# Nanobody design against a Peronosporaceae polyprotein

Target, a Peronosporaceae polyprotein or possibly one domain of it: MTPRLHEFKMDAGTAMAKHLNAFDELVVGIQKLGEPVDEARQLVVLLNSLPAEYELISSIIENAKDITLTEVKEKLLKECERL

Starting nanobody, numbered sequentially along the chain: DVQLVESGGGLVQAGGSLRLSCAASGFTFSDHAMYWGRQAPGKGREWVSGISADGKKTAYASSVKGRFTISRDNAKNTLYLQMNNLKPEDTALYYCVKLKSDPSSSSSLLGLLFYWGQGTQVTVSS

Predicted starting complex, target first:
């Protein structure tokens, strides 16, 4: 019997700032173990963690050239305010 | 087949201690970092702690740092979590977690995938 596979996901009703803090703790924790997590991988994990209402902004971010993780977090915080 | 089997949970009073174990099989345990996660009632899953493959590096979520200690015994393929000074907010189903080393995907969007065991229940009464 295979153990269950799960992705890091945003909880329903959670504030974006709280979700971003949980993401940062996960990434820092992995990096402290000596496991590199480059910015491209961090971006994929963060965007995949978001619920359906962020699908449009996630698509825009995925197609953006040279966007930084810091800029992505800023855009997500602003989008949360609009929602 | 990756297998992760947690044990050692139970009911304990606030301030008490428990030691969780995870028996791992189906992969070369000593080649992989391992993690503990938990899920409190009505909440999503939360990472708790991680330990490097050789056991020399550890990391903790801020909510448990100083109270919980992760360790491993690579000869026994076993991961441990010593939990001290337990609080009611530590009540959760606790999971042994392995990061999937080769993320599988046929799509352009890849997330971090984790193998999670079935969990062991920890209940902390006040």
């Amino acid at each position: 019997m295979t153990p269950r596979l799960h992705e890091f996901k945003m909880d329903a009703g959670t504030a974006m700032a709280k979700h971003l803090n949980a993401f940062d703790e996960l990434v820092v924790g992995i990096q402290k173990l000596g496991e590199p997590v480059d910015e491209a991988r961090q971006l994929v994990v963060l965007l995949n963690s978001l619920p359906a209402e962020y699908e449009l902004i996630s698509s825009i971010i995925e197609n953006a050239k040279d966007i930084t993780l810091t800029e992505v977090k800023e855009k997500l915080l602003k989008e949360c305010e609009r929602l | 087949d990756v297998q992760l089997v947690e044990s050692g949970g139970g009911l304990v009073q606030a301030g008490g201690s428990l030691r969780l174990s995870c028996a791992a099989s189906g992969f070369t345990f000593s080649d992989h970092a391992m993690y503990w996660g938990r899920q409190a009632p009505g909440k999503g899953r939360e990472w708790v702690s991680g330990i490097s493959a050789d056991g020399k590096k550890t990391a903790y979520a801020s909510s448990v740092k100083g109270r919980f200690t992760i360790s491993r015994d690579n000869a026994k393929n076993t991961l441990y979590l010593q939990m001290n000074n337990l609080k009611p907010e530590d009540t959760a189903l606790y999971y042994c977690v392995k990061l999937k080393s080769d993320p599988s995907s046929s799509s352009s969007l890849l997330g971090l995938l984790f193998y999670w065991g079935q969990g062991t229940q920890v209940t902390v009464s006040s």

All structures and binding outcomes here were computed, and none was measured.

## Step 1: S52→N + L110→S

Per the model, S52→N + L110→S probably enhanced target recognition, and this design became the parent. The starting nanobody had no reliable pose. Now N52 in CDR2 lay against the target's L33, and the backbone of S110 in CDR3 hydrogen-bonded to the target's R41. Either replacement could have been responsible.

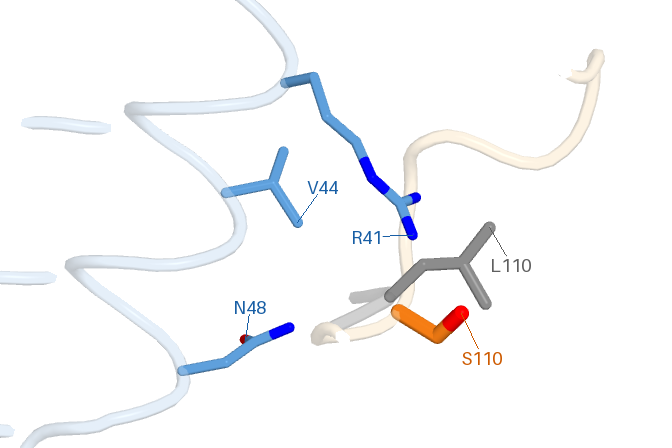
L110→S beside the target's R41, V44 and N48, with the old side chain gray, the new one orange and target residues blue. Dashes in these pictures mark polar contacts in a single prediction; the text follows the consensus of the predictions, so the two can differ.

## Step 2: A33→H + L99→K

A33→H + L99→K far outperformed the parent in the predictions, and both were kept. In CDR1, A33 had only grazed the target's L33 and E35, whereas the larger H33 packed against L33. In CDR3, L99 had lacked a stable contact, but K99 formed a salt bridge with the target's E35, plausibly a better use of a position near an acid.

Elsewhere, the binder's D102 paired with the target's R41, and its L112 and L113 settled on the target's L26 and L5, respectively. The binder's Q3 lost a hydrogen bond to the target's M1.

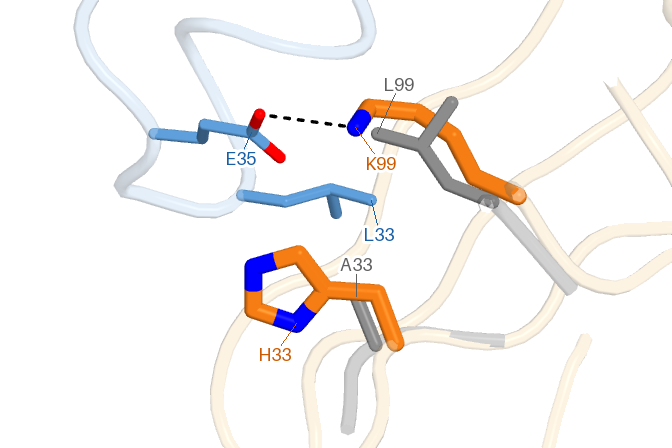
A33→H + L99→K with the target's L33 and E35.

## Step 3: S108→A + Y115→F

The sequence containing S108→A + Y115→F was predicted to bind more loosely and was dropped. Each CDR3 replacement removed a hydroxyl. Residue 108 still brushed the target's R41 and V44, and residue 115 still rested on its P3 and L5, so the contacts did not explain the decline.

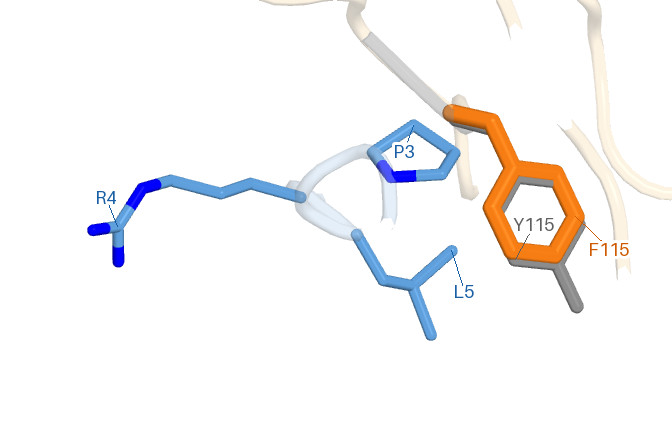
Y115→F with the target's P3, R4 and L5.

## Step 4: G50→R + F114→Y

The model suggested that G50→R + F114→Y severely impaired recognition. No dependable pose remained, and the parent stayed. G50 in CDR2 had skimmed the target's L33, while F114 in CDR3 had paired backbones with its H6 and packed against its L26. Arginine may have been too bulky, or tyrosine's hydroxyl unsuited to a hydrophobic contact.

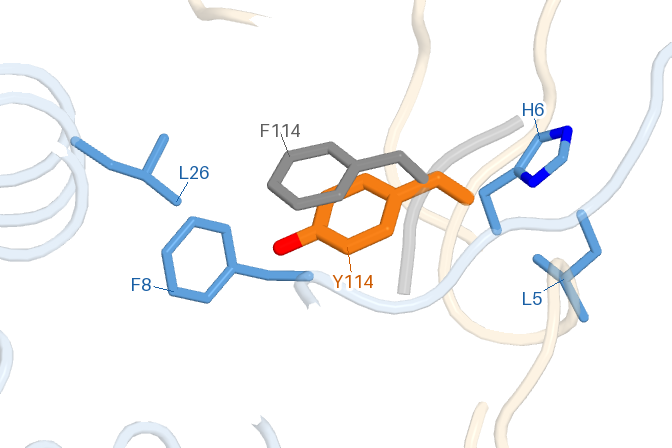
F114→Y laid onto the parent's pose, with the target's L5, H6, F8 and L26.

## Step 5: H33→N + K99→I

H33→N + K99→I fell far short of the parent in the predictions and was discarded. The binder's N33 hydrogen-bonded to the target's E35 instead of packing on L33, and I99 traded the E35 salt bridge for contact with the target's I30.

The binder's G111 lost its bonds to the target's E7 and R41, and its D102 lost the R41 salt bridge. Framework G44 gained a bond to the target's D11, but framework R45 approached the target's similarly charged R4. The new contacts apparently could not offset the losses.

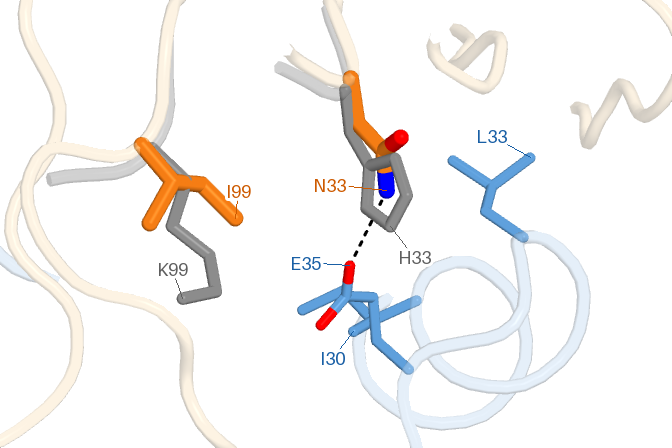
H33→N + K99→I with the target's I30, L33 and E35.

## Step 6: I51→V + L113→I

With I51→V + L113→I, the nanobody was expected to bind more tightly, and it became the parent. Residue 51 in CDR2 still only grazed the target's L33, and residue 113 in CDR3 still packed on its L5 and E7. Framework Q118 gained a hydrogen bond to the target's T2 backbone. Isoleucine favors extended backbones and may have suited lying along this target strand, though it was not tested alone.

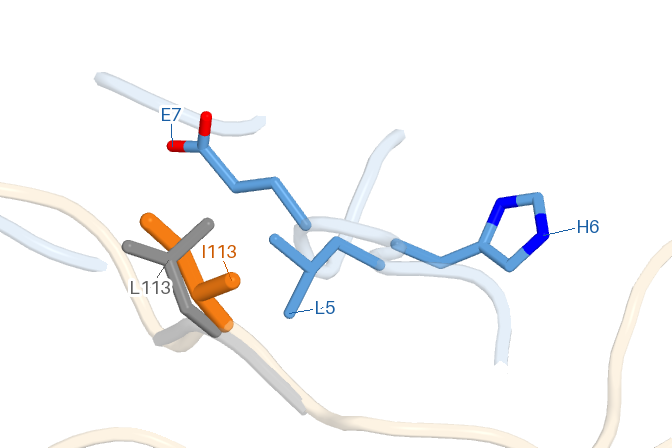
L113→I with the target's L5, H6 and E7.

## Step 7: Y35→L + N52→T

According to the model, Y35→L + N52→T probably weakened recognition greatly, leaving no credible pose, and neither was kept. Y35 in CDR1 had covered the target's I30 and L33, and N52 in CDR2 had also lain against L33. Leucine may have covered this hydrophobic helix surface less well than a ring, but threonine could also have contributed.

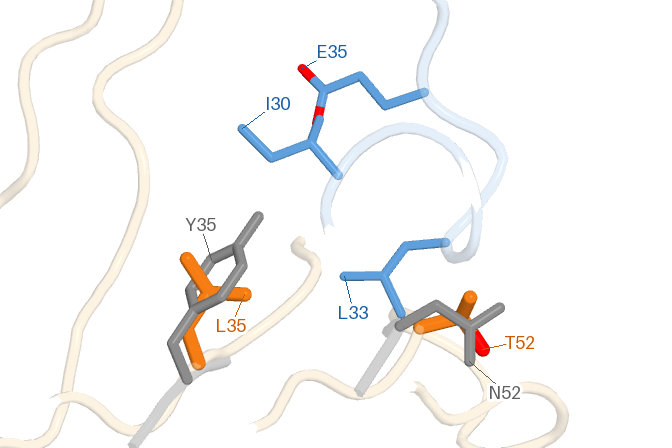
Y35→L + N52→T with the target's I30, L33 and E35.

## Step 8: L112→Y + Y115→F

L112→Y + Y115→F underperformed the parent computationally and was set aside. Like leucine, the binder's Y112 paired backbones with the target's F8 and packed on its L26 and V45, and it additionally reached I30 and R41. F115 stayed on the target's P3 and L5.

However, the binder's V2, L109 and G111 lost their respective contacts with the target's P3, N48 and E7. The larger ring at 112 may have nudged CDR3 aside, although Y115→F had also been part of the decline in step 3.

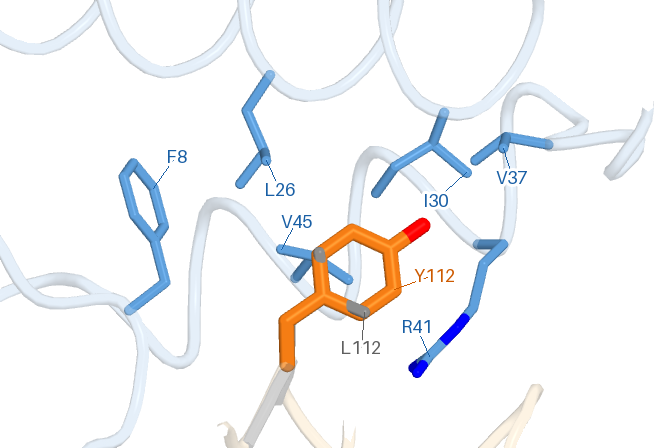
L112→Y with the target's F8, L26, I30, R41 and V45.

## Step 9: K57→N + S110→E

The sequence carrying K57→N + S110→E was predicted to bind far more loosely, so the parent stood. Residue 57 in CDR2 still packed on the target's L33. The binder's E110 kept the backbone bond to the target's R41 but formed no salt bridge with it. The binder's S108 gained a bond to R41, while its G111 lost one to the target's E7. These small shifts did not explain so large a drop.

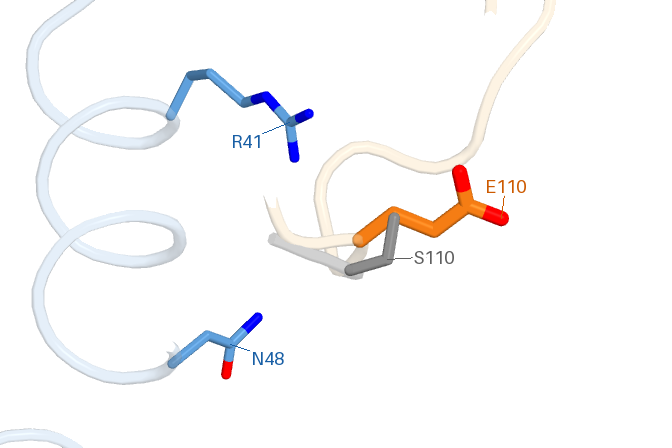
S110→E with the target's R41 and N48.

## Step 10: G111→D + F114→Y

Per the model, G111→D + F114→Y probably damaged recognition badly. The variant had no reliable pose and was dropped. The backbone of G111 in CDR3 had bonded to the target's E7 and R41, and aspartate could have crowded this spot or repelled E7. F114→Y again altered the ring that had packed on the target's L26.

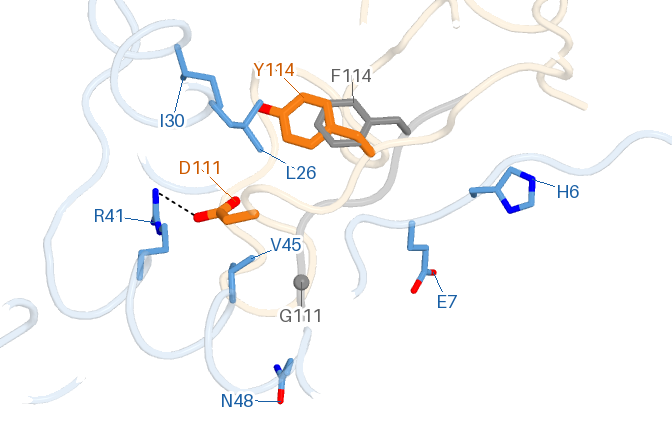
G111→D + F114→Y with the target's H6, E7, L26 and R41.

## Step 11: Y35→W + L112→I

Y35→W + L112→I trailed the parent by a wide predicted margin, gave no trustworthy pose and was not kept. The binder's Y35 had lain on the target's I30 and L33, and its L112 on the target's L26 and V45. Both positions stayed hydrophobic, which suggested that shape mattered at one or both.

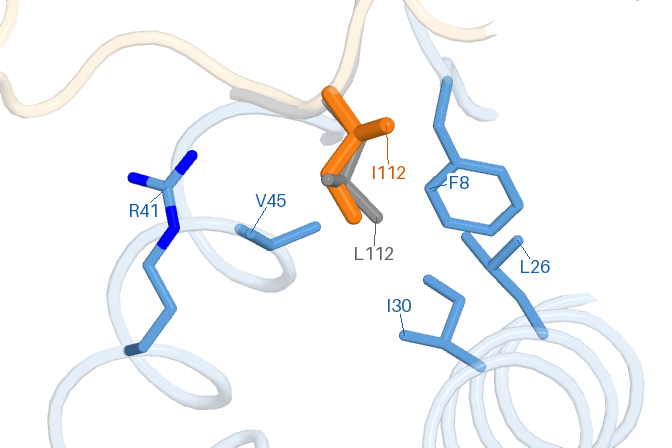
L112→I with the target's F8, L26, I30, R41 and V45.

## Step 12: G111→P + Y115→M

The nanobody with G111→P + Y115→M was modelled as binding much more weakly and was discarded. The binder's P111 merely brushed the target's E7, losing glycine's bonds to E7 and R41. Proline lacks a backbone NH and restricts the chain, which may have distorted CDR3.

M115 still packed on the target's P3 and L5, and framework L4 also reached P3. The binder's L109, F114 and Q118 lost their respective contacts with the target's N48, L26 and T2.

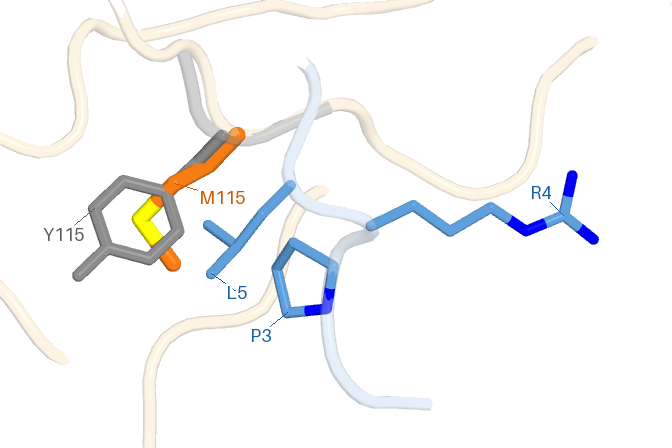
Y115→M with the target's P3, R4 and L5.

## Step 13: G50→S + L112→V

In the model, G50→S + L112→V probably impaired recognition severely, and the parent remained. The nanobody took a different pose. Its S50 packed on the target's E53 and bonded to that backbone, where glycine had grazed L33. Its V112 had no stable contact, perhaps because valine fitted poorly where leucine had met the target's L26 and V45.

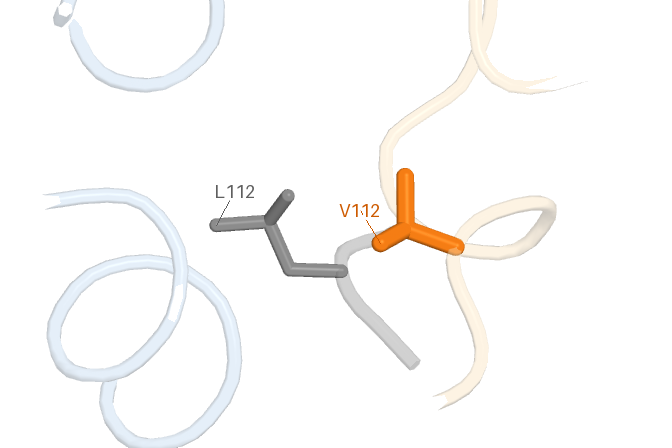
L112→V, with the parent laid onto the variant's pose and no target residue near enough to draw.

## Step 14: L109→K + F114→Y

L109→K + F114→Y came out far below the parent in the predictions, lacked a credible pose and was dropped. L109 in CDR3 had bonded through its backbone to the target's N48, something lysine could also have done in principle. Every variant with F114→Y had lost its pose, which cast suspicion on the added hydroxyl, although this replacement was never isolated.

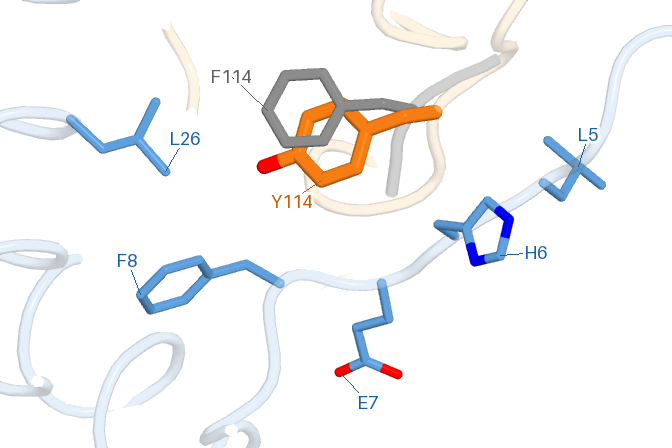
F114→Y laid onto the parent's pose, with the target's L5, H6, E7, F8 and L26.

## Step 15: G50→Y + L112→I

The sequence containing G50→Y + L112→I was expected to bind more loosely and was not kept. It docked differently, with its Y50 on the target's A52 and E53 instead of near L33. Its I112 only grazed the target's S59, having left F8, L26 and V45. As in steps 11 and 13, a β-branched residue at 112 accompanied loss of the parent's pose.

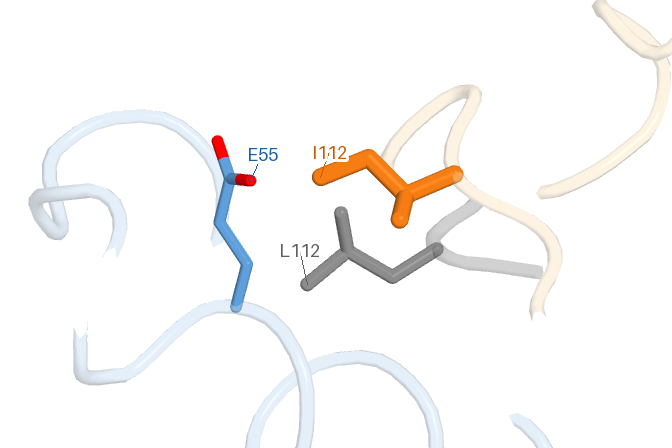
L112→I, with the parent laid onto the variant's pose and the target's E55 drawn.

## Step 16: G111→T + Y115→D

The model indicated that G111→T + Y115→D probably harmed recognition greatly, with no dependable pose, and neither was retained. Threonine added bulk where the binder's glycine had bonded to the target's E7 and R41. Aspartate put a charge where its tyrosine had covered the target's nonpolar P3 and L5. Either could have dislodged CDR3.

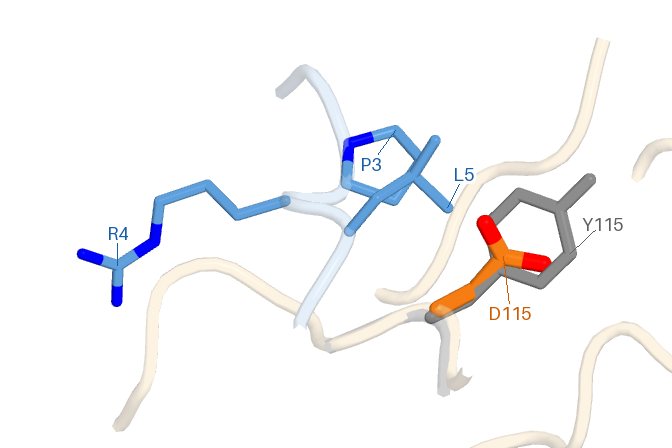
Y115→D with the target's P3, R4 and L5.

## The resulting design

The best design came from step 6 and carried A33→H + I51→V + S52→N + L99→K + L110→S + L113→I. It was predicted to be far better than the start, with moderate confidence in its interface.

Final sequence: DVQLVESGGGLVQAGGSLRLSCAASGFTFSDHHMYWGRQAPGKGREWVSGVNADGKKTAYASSVKGRFTISRDNAKNTLYLQMNNLKPEDTALYYCVKKKSDPSSSSSLSGLIFYWGQGTQVTVSS

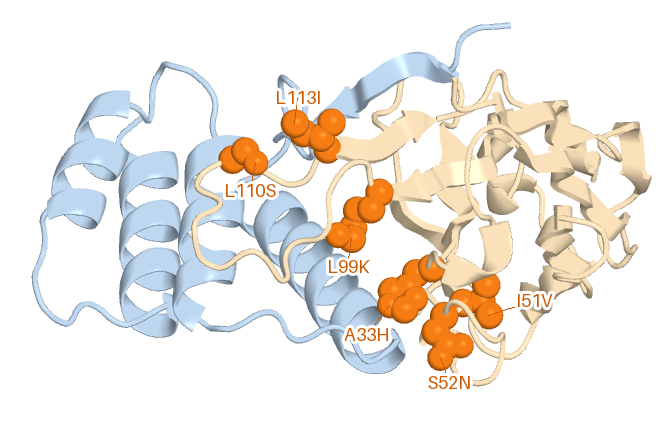
The whole final complex, with the target pale blue, the binder pale orange and side chains that differ from the start as orange spheres.

## What the predictions favored for this target

The predictions favored a binder running along the target's N-terminal segment, with L112, F114 and framework W116 pairing backbones with the target's F8, H6 and R4, respectively. The preferred side chains were leucine at 112 and phenylalanine at 114 against the target's L26, with isoleucine at 113 and tyrosine at 115 over its L5. Just before them, the backbones of L109, S110 and G111 engaged the target's N48, R41 and E7.

On the target's E25–L33 helix, the favored binder placed Y35 on I30 and L33, set H33, N52 and K57 around L33, and laid framework W47 across E25, L26 and G29. A positive charge at binder position 99 complemented the target's E35.

Replacements were always paired, so individual effects remained inferences. The predictions argued against replacing the binder's G50, G111, Y35 or Y115, against β-branched or bulkier residues at 112, and especially against tyrosine at 114. Added contacts did not help when the CDR3 backbone bonds were lost.